# Single-residue edits to a nanobody against a DUF7352 protein

The target is a DUF7352 domain-containing protein from Deinococcus cavernae: MPHILTEHPLNLDEPTQLRLPSGARVVNITVQHKNGAQTPILVVRSDRQERRSSVPRTFILVTPGQDVPEAAKYLGLLSAPWLHRHVLEVM

The starting binder is a nanobody (VHH): QVQLQESGGGLVQPGGSLRLSCAASGRTSGISMASWFRQAPGKEREFVAVAYYGSGDIFYADSVQGRFTVSRDDAKNTVYLQMNSLKPEDTAVYYCAILARRGIGRYADYWGQGTQVTVSS

Predicted structure:
């Protein structure tokens, strides 16, 4: 089955909502550097042929050392010169 | 600290309507989104609807699209779920949840205790 990787900017200070294909999987988080700005990016692997959308999936960036929502899945840490945040998917 | 209280559940015949309320009290500032979930006996909790406060966008699960409507009364810190054309498969405990922003990179979620909806002859 063919798969595709897509990149999705994340909001730094508010939740990011994404409508992704059913079964889409977060495979990486990274930082895009452009014009001196650092943008957090979610990398998603999905089935190219899947036509159904999942329910909206919501992602937040949390400062290290802070409490996190109980209904959240940890995705990883973004650490760059001006960007240091844990990325979580809230359920 | 936020407390959520669902209400408006009950027994209704197929084809009927109910309106659920989710009233928030306490520190209600910073709500970023409000969601409705449901859980039928023996099943996993499933998504019903979400309202995003920033964008104003509202999304529904496919199984309720066109029958359920979310609305908000911000003066009362209350979110509603209007459920029309109810079916037996809508029988479940319905939960509301909110995600609140508490500062830069700080979030908390809060969950209600649920209200029973039963759709039966």
């Amino acid at each position: 089955m063919p798969h595709i990787l897509t990149e999705h900017p994340l909001n730094l200070d508010e939740p990011t909502q994404l409508r992704l294909p059913s079964g889409a999987r977060v495979v990486n988080i990274t930082v895009q550097h452009k014009n001196g700005a650092q943008t957090p990016i979610l990398v998603v692997r999905s089935d190219r042929q899947e036509r159904r959308s999942s329910v909206p999936r919501t992602f937040i960036l949390v400062t290290p050392g802070q409490d996190v929502p109980e209904a959240a899945k940890y995705l990883g840490l973004l650490s760059a010169p001006w960007l240091h945040r844990h990325v979580l998917e809230v359920m | 600290q936020v407390q959520l209280q669902e209400s408006g559940g009950g027994l209704v015949q197929p084809g009927g309507s109910l309106r659920l309320s989710c009233a928030a009290s306490g520190r209600t500032s910073g709500i970023s989104m409000a969601s409705w979930f449901r859980q039928a006996p023996g099943k996993e909790r499933e998504f019903v609807a979400v309202a995003y406060y920033g964008s104003g966008d509202i999304f529904y699960a496919d199984s309720v699209q066109g029958r359920f409507t979310v609305s908000r009364d911000d003066a009362k810190n209350t979110v509603y779920l209007q459920m029309n054309s109810l079916k037996p498969e809508d029988t479940a405990v319905y939960y509301c949840a909110i995600l609140a922003r508490r500062g830069i990179g700080r979030y908390a979620d809060y969950w209600g205790q649920g209200t029973q909806v039963t759709v039966s002859s």

The site spans target strand residues, including Gln17, Thr58 and Ile60, and loops carrying Pro15, Pro56 and Thr63 to Ala71. The nanobody meets it with all three complementarity-determining regions (CDRs) and part of its framework. Numbering is sequential along each chain and follows no antibody scheme.

All structures and binding outcomes here are computed predictions, not measurements. Each design is made from, and compared with, the best so far, called the reference.

## 1. D109V

Binder Asp109 in CDR3 rests on target Pro69 and hydrogen-bonds to the backbone of Glu70 and Ala71. The predicted effect of D109V is a decrease in binding. Valine contacts target Pro69 and Val90, but this packing probably cannot make up for the carboxylate's hydrogen bonds. Binder Tyr52 also loses its bond to target Thr58.

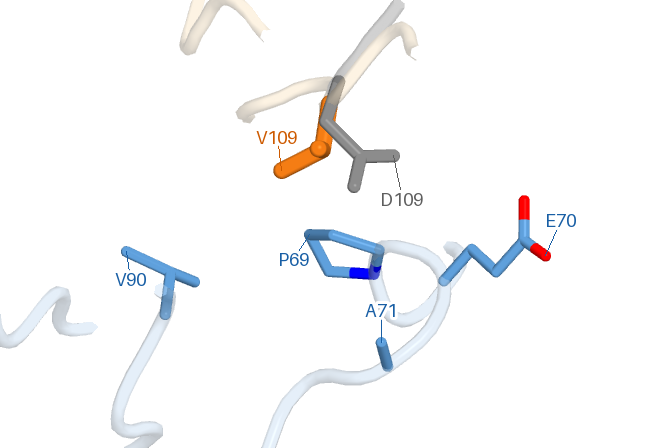
D109V near target Pro69, Glu70, Ala71 and Val90, with the old side chain gray, the new one orange and target residues blue. Here and below, any dashes link polar atoms that lie close in one sampled model; the description keeps to bonds found in a majority of the models.

## 2. V50F

Binder Val50 in CDR2 grazes target Pro56. As a result of V50F, much predicted affinity is lost. The variant has no reliable placement on the target, suggesting too little room for a ring.

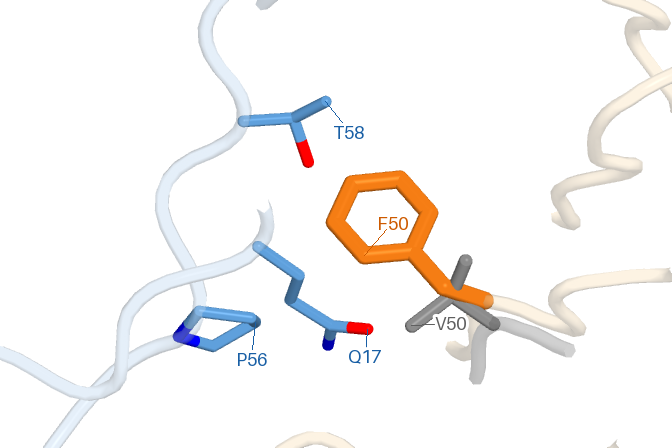
V50F near target Gln17, Pro56 and Thr58.

## 3. D109L

This edit replaces binder Asp109, bonded to the backbone of target Glu70 and Ala71, with leucine. In the modelled complex, D109L reduces affinity. Leucine keeps contact with target Pro69, while binder Leu99 and Tyr107 lose theirs. Like valine, it offers no side-chain hydrogen bonds, the likely shortcoming.

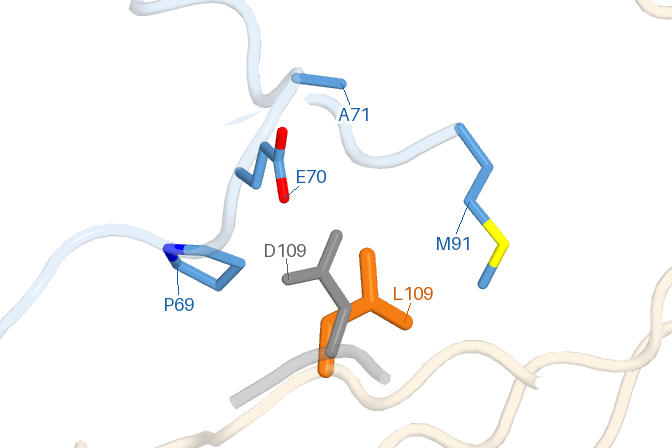
D109L near target Pro69, Glu70, Ala71 and Met91.

## 4. M33S

Binder Met33 in CDR1 lies against target Thr58. Judged against the reference, the M33S variant's predicted hold is far looser. No dependable binding mode emerges, perhaps because serine is too short and polar to replace methionine's packing.

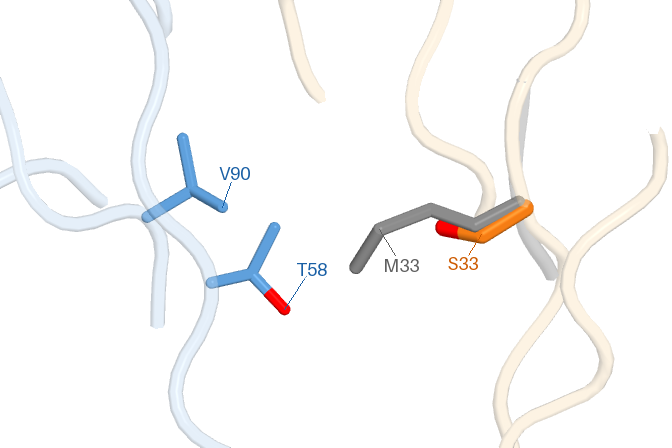
M33S laid onto the reference pose, with target Thr58 and Val90.

## 5. I104S

Binder Ile104 in CDR3 hydrogen-bonds through its backbone to target Thr63. The computed change in binding for I104S is a large decrease, and the complex becomes uncertain. Serine could make the same backbone bond, so that contact does not explain the loss.

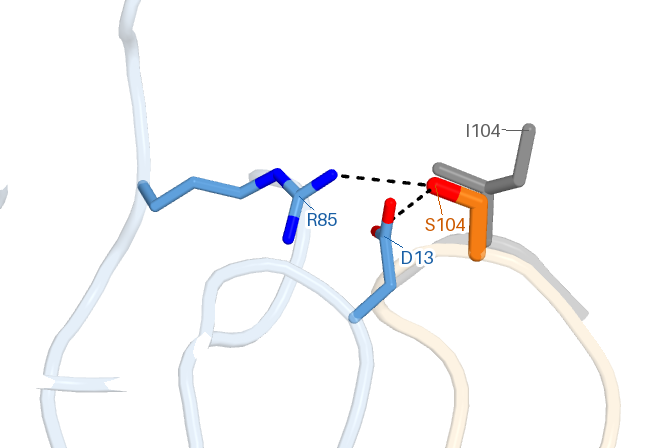
I104S near target Asp13 and Arg85.

## 6. Y107I

Binder Tyr107 in CDR3 contacts target Pro15, Ile60 and Pro69 and hydrogen-bonds to the Glu14 backbone. With Y107I, predicted affinity falls sharply. The binder has no clear docking position, probably because isoleucine supplies neither the broad ring nor the hydroxyl.

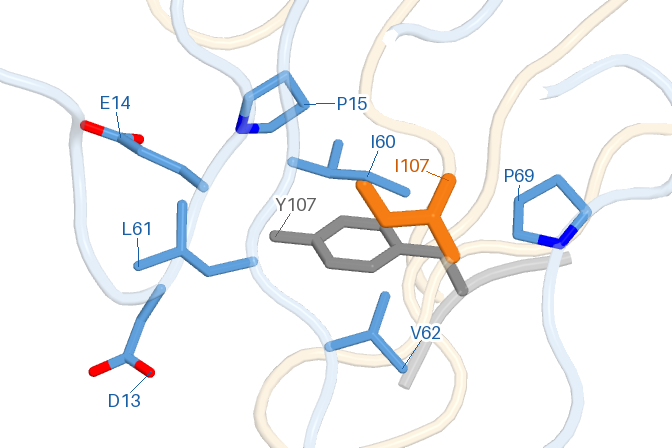
Y107I laid onto the reference pose, with target residues including Glu14, Pro15, Ile60 and Pro69.

## 7. S55R

Binder Ser55 in CDR2 only brushes target Gln17. For the modelled complex, S55R is a strongly affinity-reducing edit. No trustworthy arrangement results. Arginine's size or charge may be unsuitable, but the faint original contact gives little evidence.

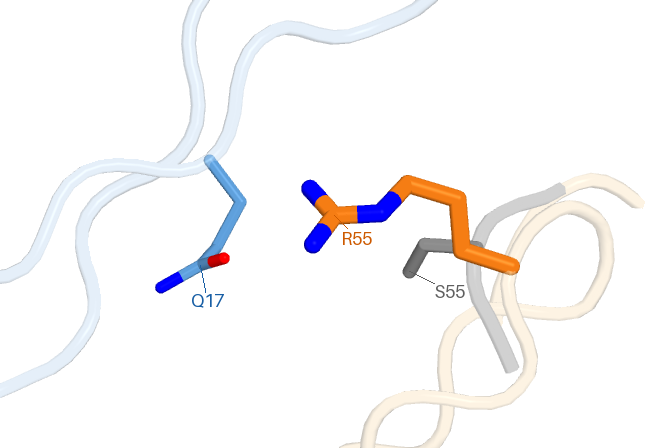
S55R near target Gln17.

## 8. L99V

Binder Leu99 in CDR3 sits against target Pro69 and Val90. Relative to the reference, L99V is expected to hold much more loosely. Its placement is unresolved. Valine is still hydrophobic, which suggests that leucine's reach matters.

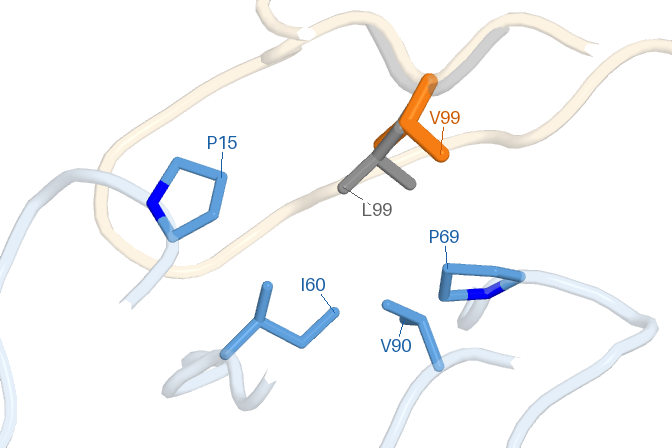
L99V laid onto the reference pose, with target Pro15, Ile60, Pro69 and Val90.

## 9. R106S

Binder Arg106 in CDR3 lies along target Gln66 and hydrogen-bonds to it. The predicted effect of R106S is an increase in binding, and this design becomes the reference. Serine still touches target Gln66 but bonds to the backbone of Asp67 instead. A short polar residue may let CDR3 fit more closely against this target loop.

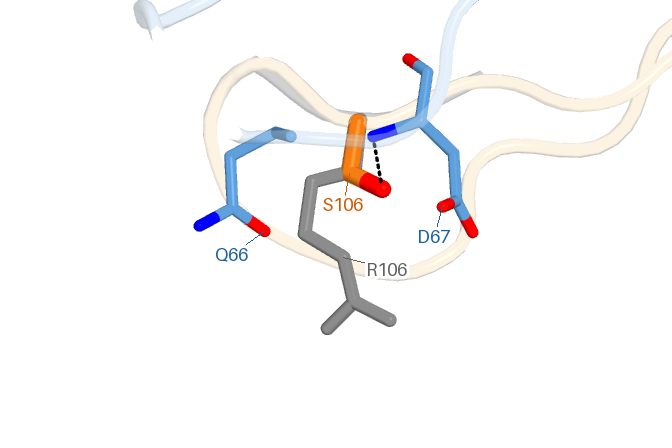
R106S near target Gln66 and Asp67.

## 10. G54K

Binder Gly54 in CDR2 has no consistent target contact. Adding G54K to the R106S reference costs a great deal of predicted affinity and leaves the binding mode uncertain. Contacts offer no explanation, though the loop may need a backbone shape that glycine allows.

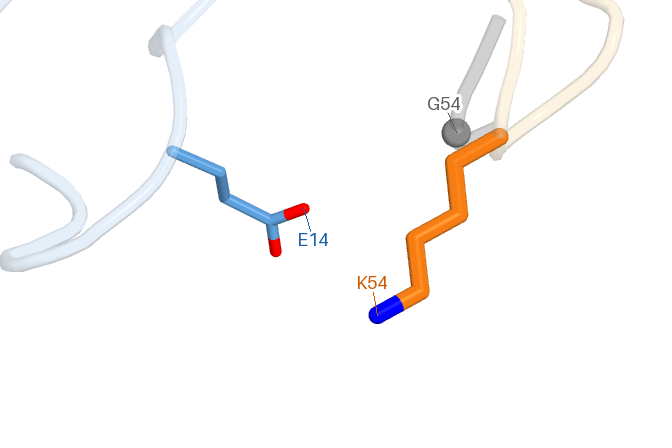
G54K laid onto the reference pose, with target Glu14.

## 11. V50W

Binder Val50, in light contact with target Pro56, becomes tryptophan. In the computed complex, V50W greatly reduces affinity. As with phenylalanine, no reliable placement is found, consistent with a space too tight for aromatic side chains.

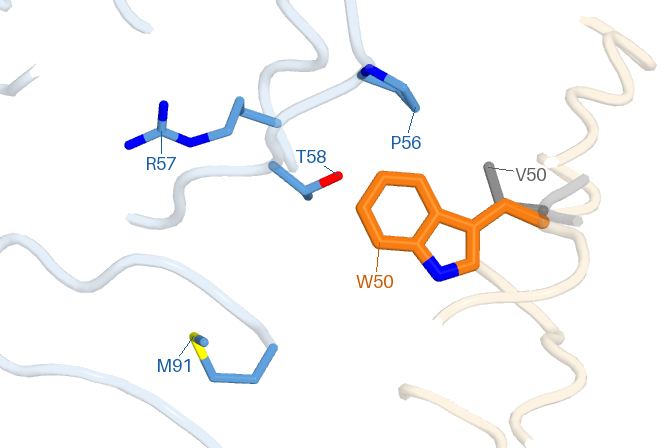
V50W near target Pro56, Arg57, Thr58 and Met91.

## 12. L99G

Binder Leu99 contacts target Pro69 in the current reference. Against that design, the predicted grip of L99G is far looser, with no well-defined complex. Both shortening and removing this side chain are costly, so it probably fills an important hydrophobic space.

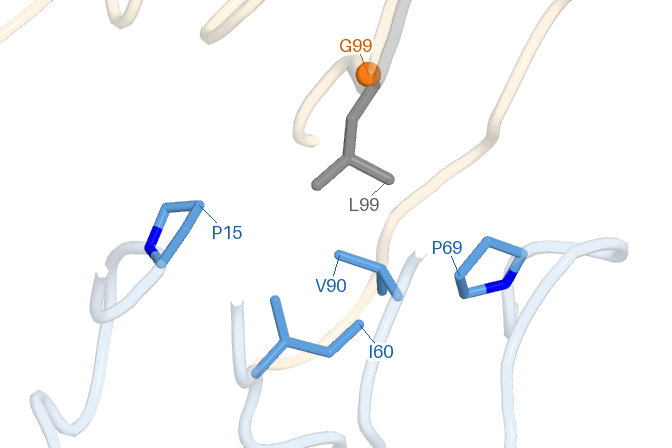
L99G laid onto the reference pose, with target Pro15, Ile60, Pro69 and Val90.

## 13. S32A

Binder Ser32 in CDR1 rests on target Pro15. The computed change in binding for S32A is an increase, making S32A/R106S the reference. Alanine keeps the contact and may suit the nonpolar proline ring better. Elsewhere, binder Arg101 and Arg102 gain salt bridges to target Glu14 and Asp67, respectively, and binder Val50 settles against target Pro56, while binder Tyr107 leaves Pro15. Part of the benefit may therefore be indirect.

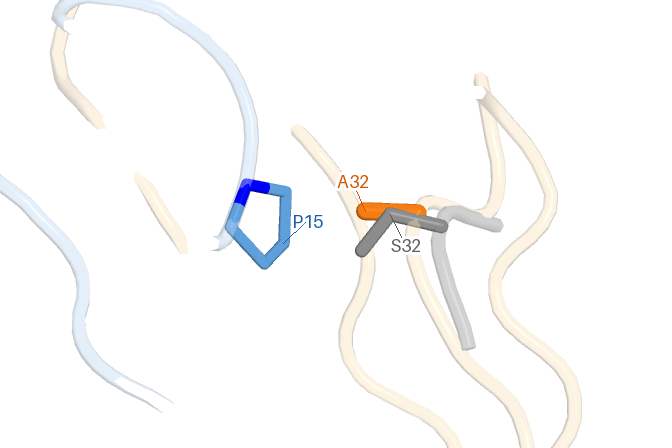
S32A near target Pro15.

## 14. R101G

Binder Arg101 in CDR3 now forms a salt bridge with target Glu14. As a result of R101G, predicted affinity is lost. Glycine makes no lasting contact, and the bridge from binder Arg102 to target Asp67 also disappears. Lost charge pairing is a likely cause, possibly together with a more flexible loop.

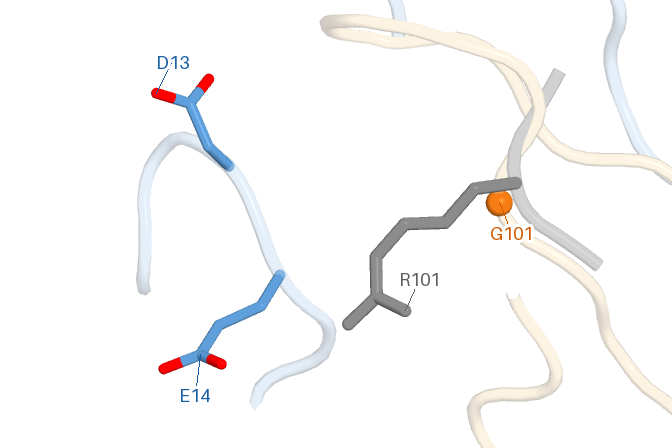
R101G near target Asp13 and Glu14.

## 15. G105L

Binder Gly105 in CDR3 shares a main-chain hydrogen bond with target Thr63. For the modelled complex, G105L is strongly affinity-reducing. Leucine keeps that bond and adds packing against target Asp13 and Arg85, but binder Tyr107 loses its main-chain bonds to target Asp67 and Val68. The added side chain appears to shift CDR3 away from that pairing.

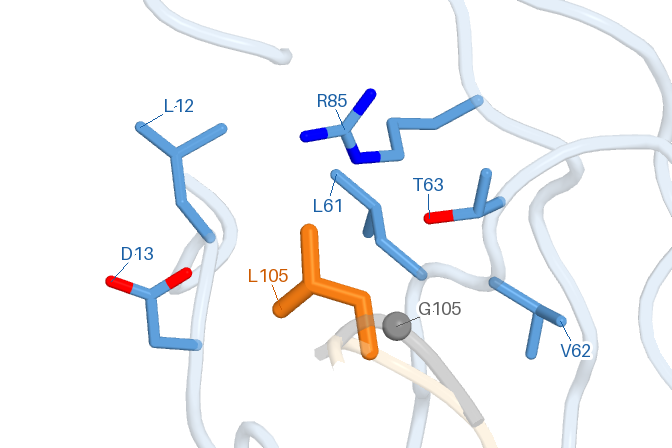
G105L with target residues including Asp13, Thr63 and Arg85.

## 16. D109E

Binder Asp109 now touches target Pro69 and Glu70 and still bonds to the backbone of Glu70 and Ala71. Compared with the reference, the predicted hold of D109E is looser. Glutamate only skims target Pro69, Ala71 and Met91, and binder Trp111 loses contact with Ala71. Since the charge is unchanged, aspartate's shorter length probably positions the hydrogen bonds.

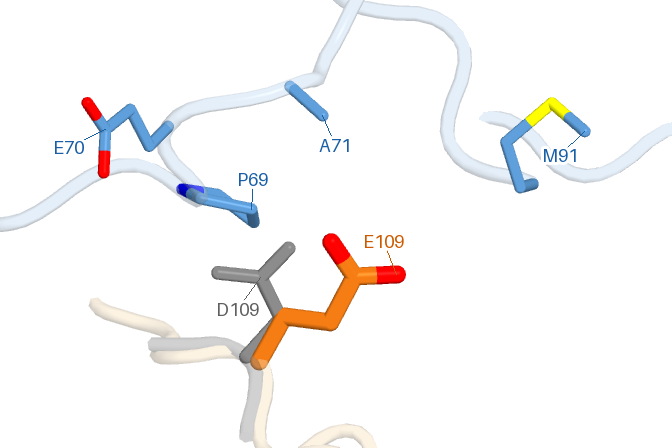
D109E near target Pro69, Glu70, Ala71 and Met91.

## 17. F59E

Binder Phe59 in CDR2 lies against target Gln17 and Pro56. The predicted effect of F59E is a decrease in binding. Glutamate retains the Pro56 contact, hydrogen-bonds to target Gln17 and forms a salt bridge with target Arg19. These gains may not repay the loss of the ring and the cost of stripping water from a charge.

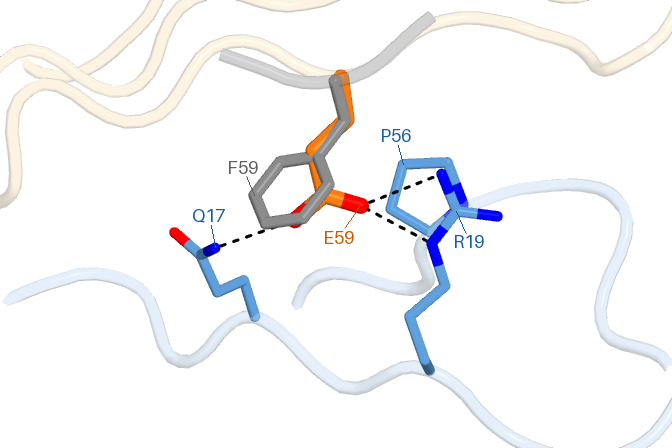
F59E near target Gln17, Arg19 and Pro56.

## 18. G105R

Binder Gly105, paired through its backbone with target Thr63, becomes arginine. With G105R, computed affinity drops. Arginine keeps the backbone bond and forms a salt bridge with target Asp13, but lies close to the positive target Arg85. Binder Tyr107 again loses its main-chain bonds to target Asp67 and Val68, pointing to bulk as the problem shared with leucine. The salt bridge may explain the smaller penalty.

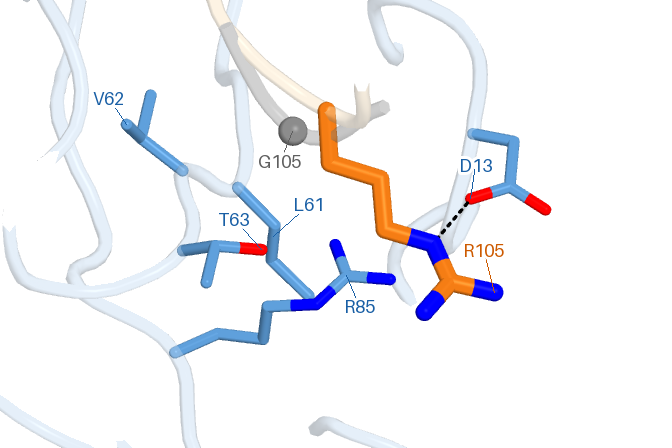
G105R with target residues including Asp13, Thr63 and Arg85.

## Final design and target preferences

The best design, S32A/R106S, has a confidently modelled interface and is predicted to bind far better than the start: QVQLQESGGGLVQPGGSLRLSCAASGRTSGIAMASWFRQAPGKEREFVAVAYYGSGDIFYADSVQGRFTVSRDDAKNTVYLQMNSLKPEDTAVYYCAILARRGIGSYADYWGQGTQVTVSS

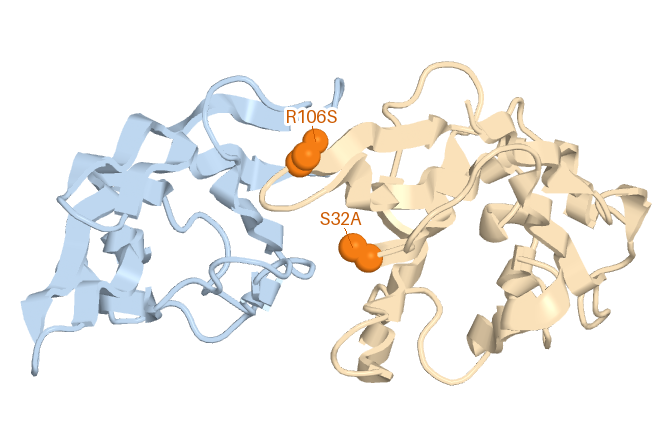
The final complex, with the target pale blue, the binder pale orange and the S32A/R106S side chains as orange spheres.

The predictions favor a CDR3 that hydrogen-bonds to the target backbone between Thr63 and Ala71. On the binder, this means glycine at 105, a small polar serine at 106, tyrosine at 107 and aspartate at 109, where even glutamate falls short. Binder Arg101 and Arg102 pair with acidic target residues, though only Arg101 is tested by an edit.

The favored packing places binder Ala32, Met33, Phe59 and Leu99 against target Pro15, Thr58, Pro56 and Pro69, respectively. The unedited binder aromatics Phe37, Phe47, Tyr52 and Trp111 extend this surface.

The predictions disfavor bulky replacements at binder positions 50, 54, 55 and 105, and smaller ones at 33, 99, 101, 104 and 107. They also argue against adding a salt bridge or hydrophobic contact at the expense of aromatic packing or backbone hydrogen bonds.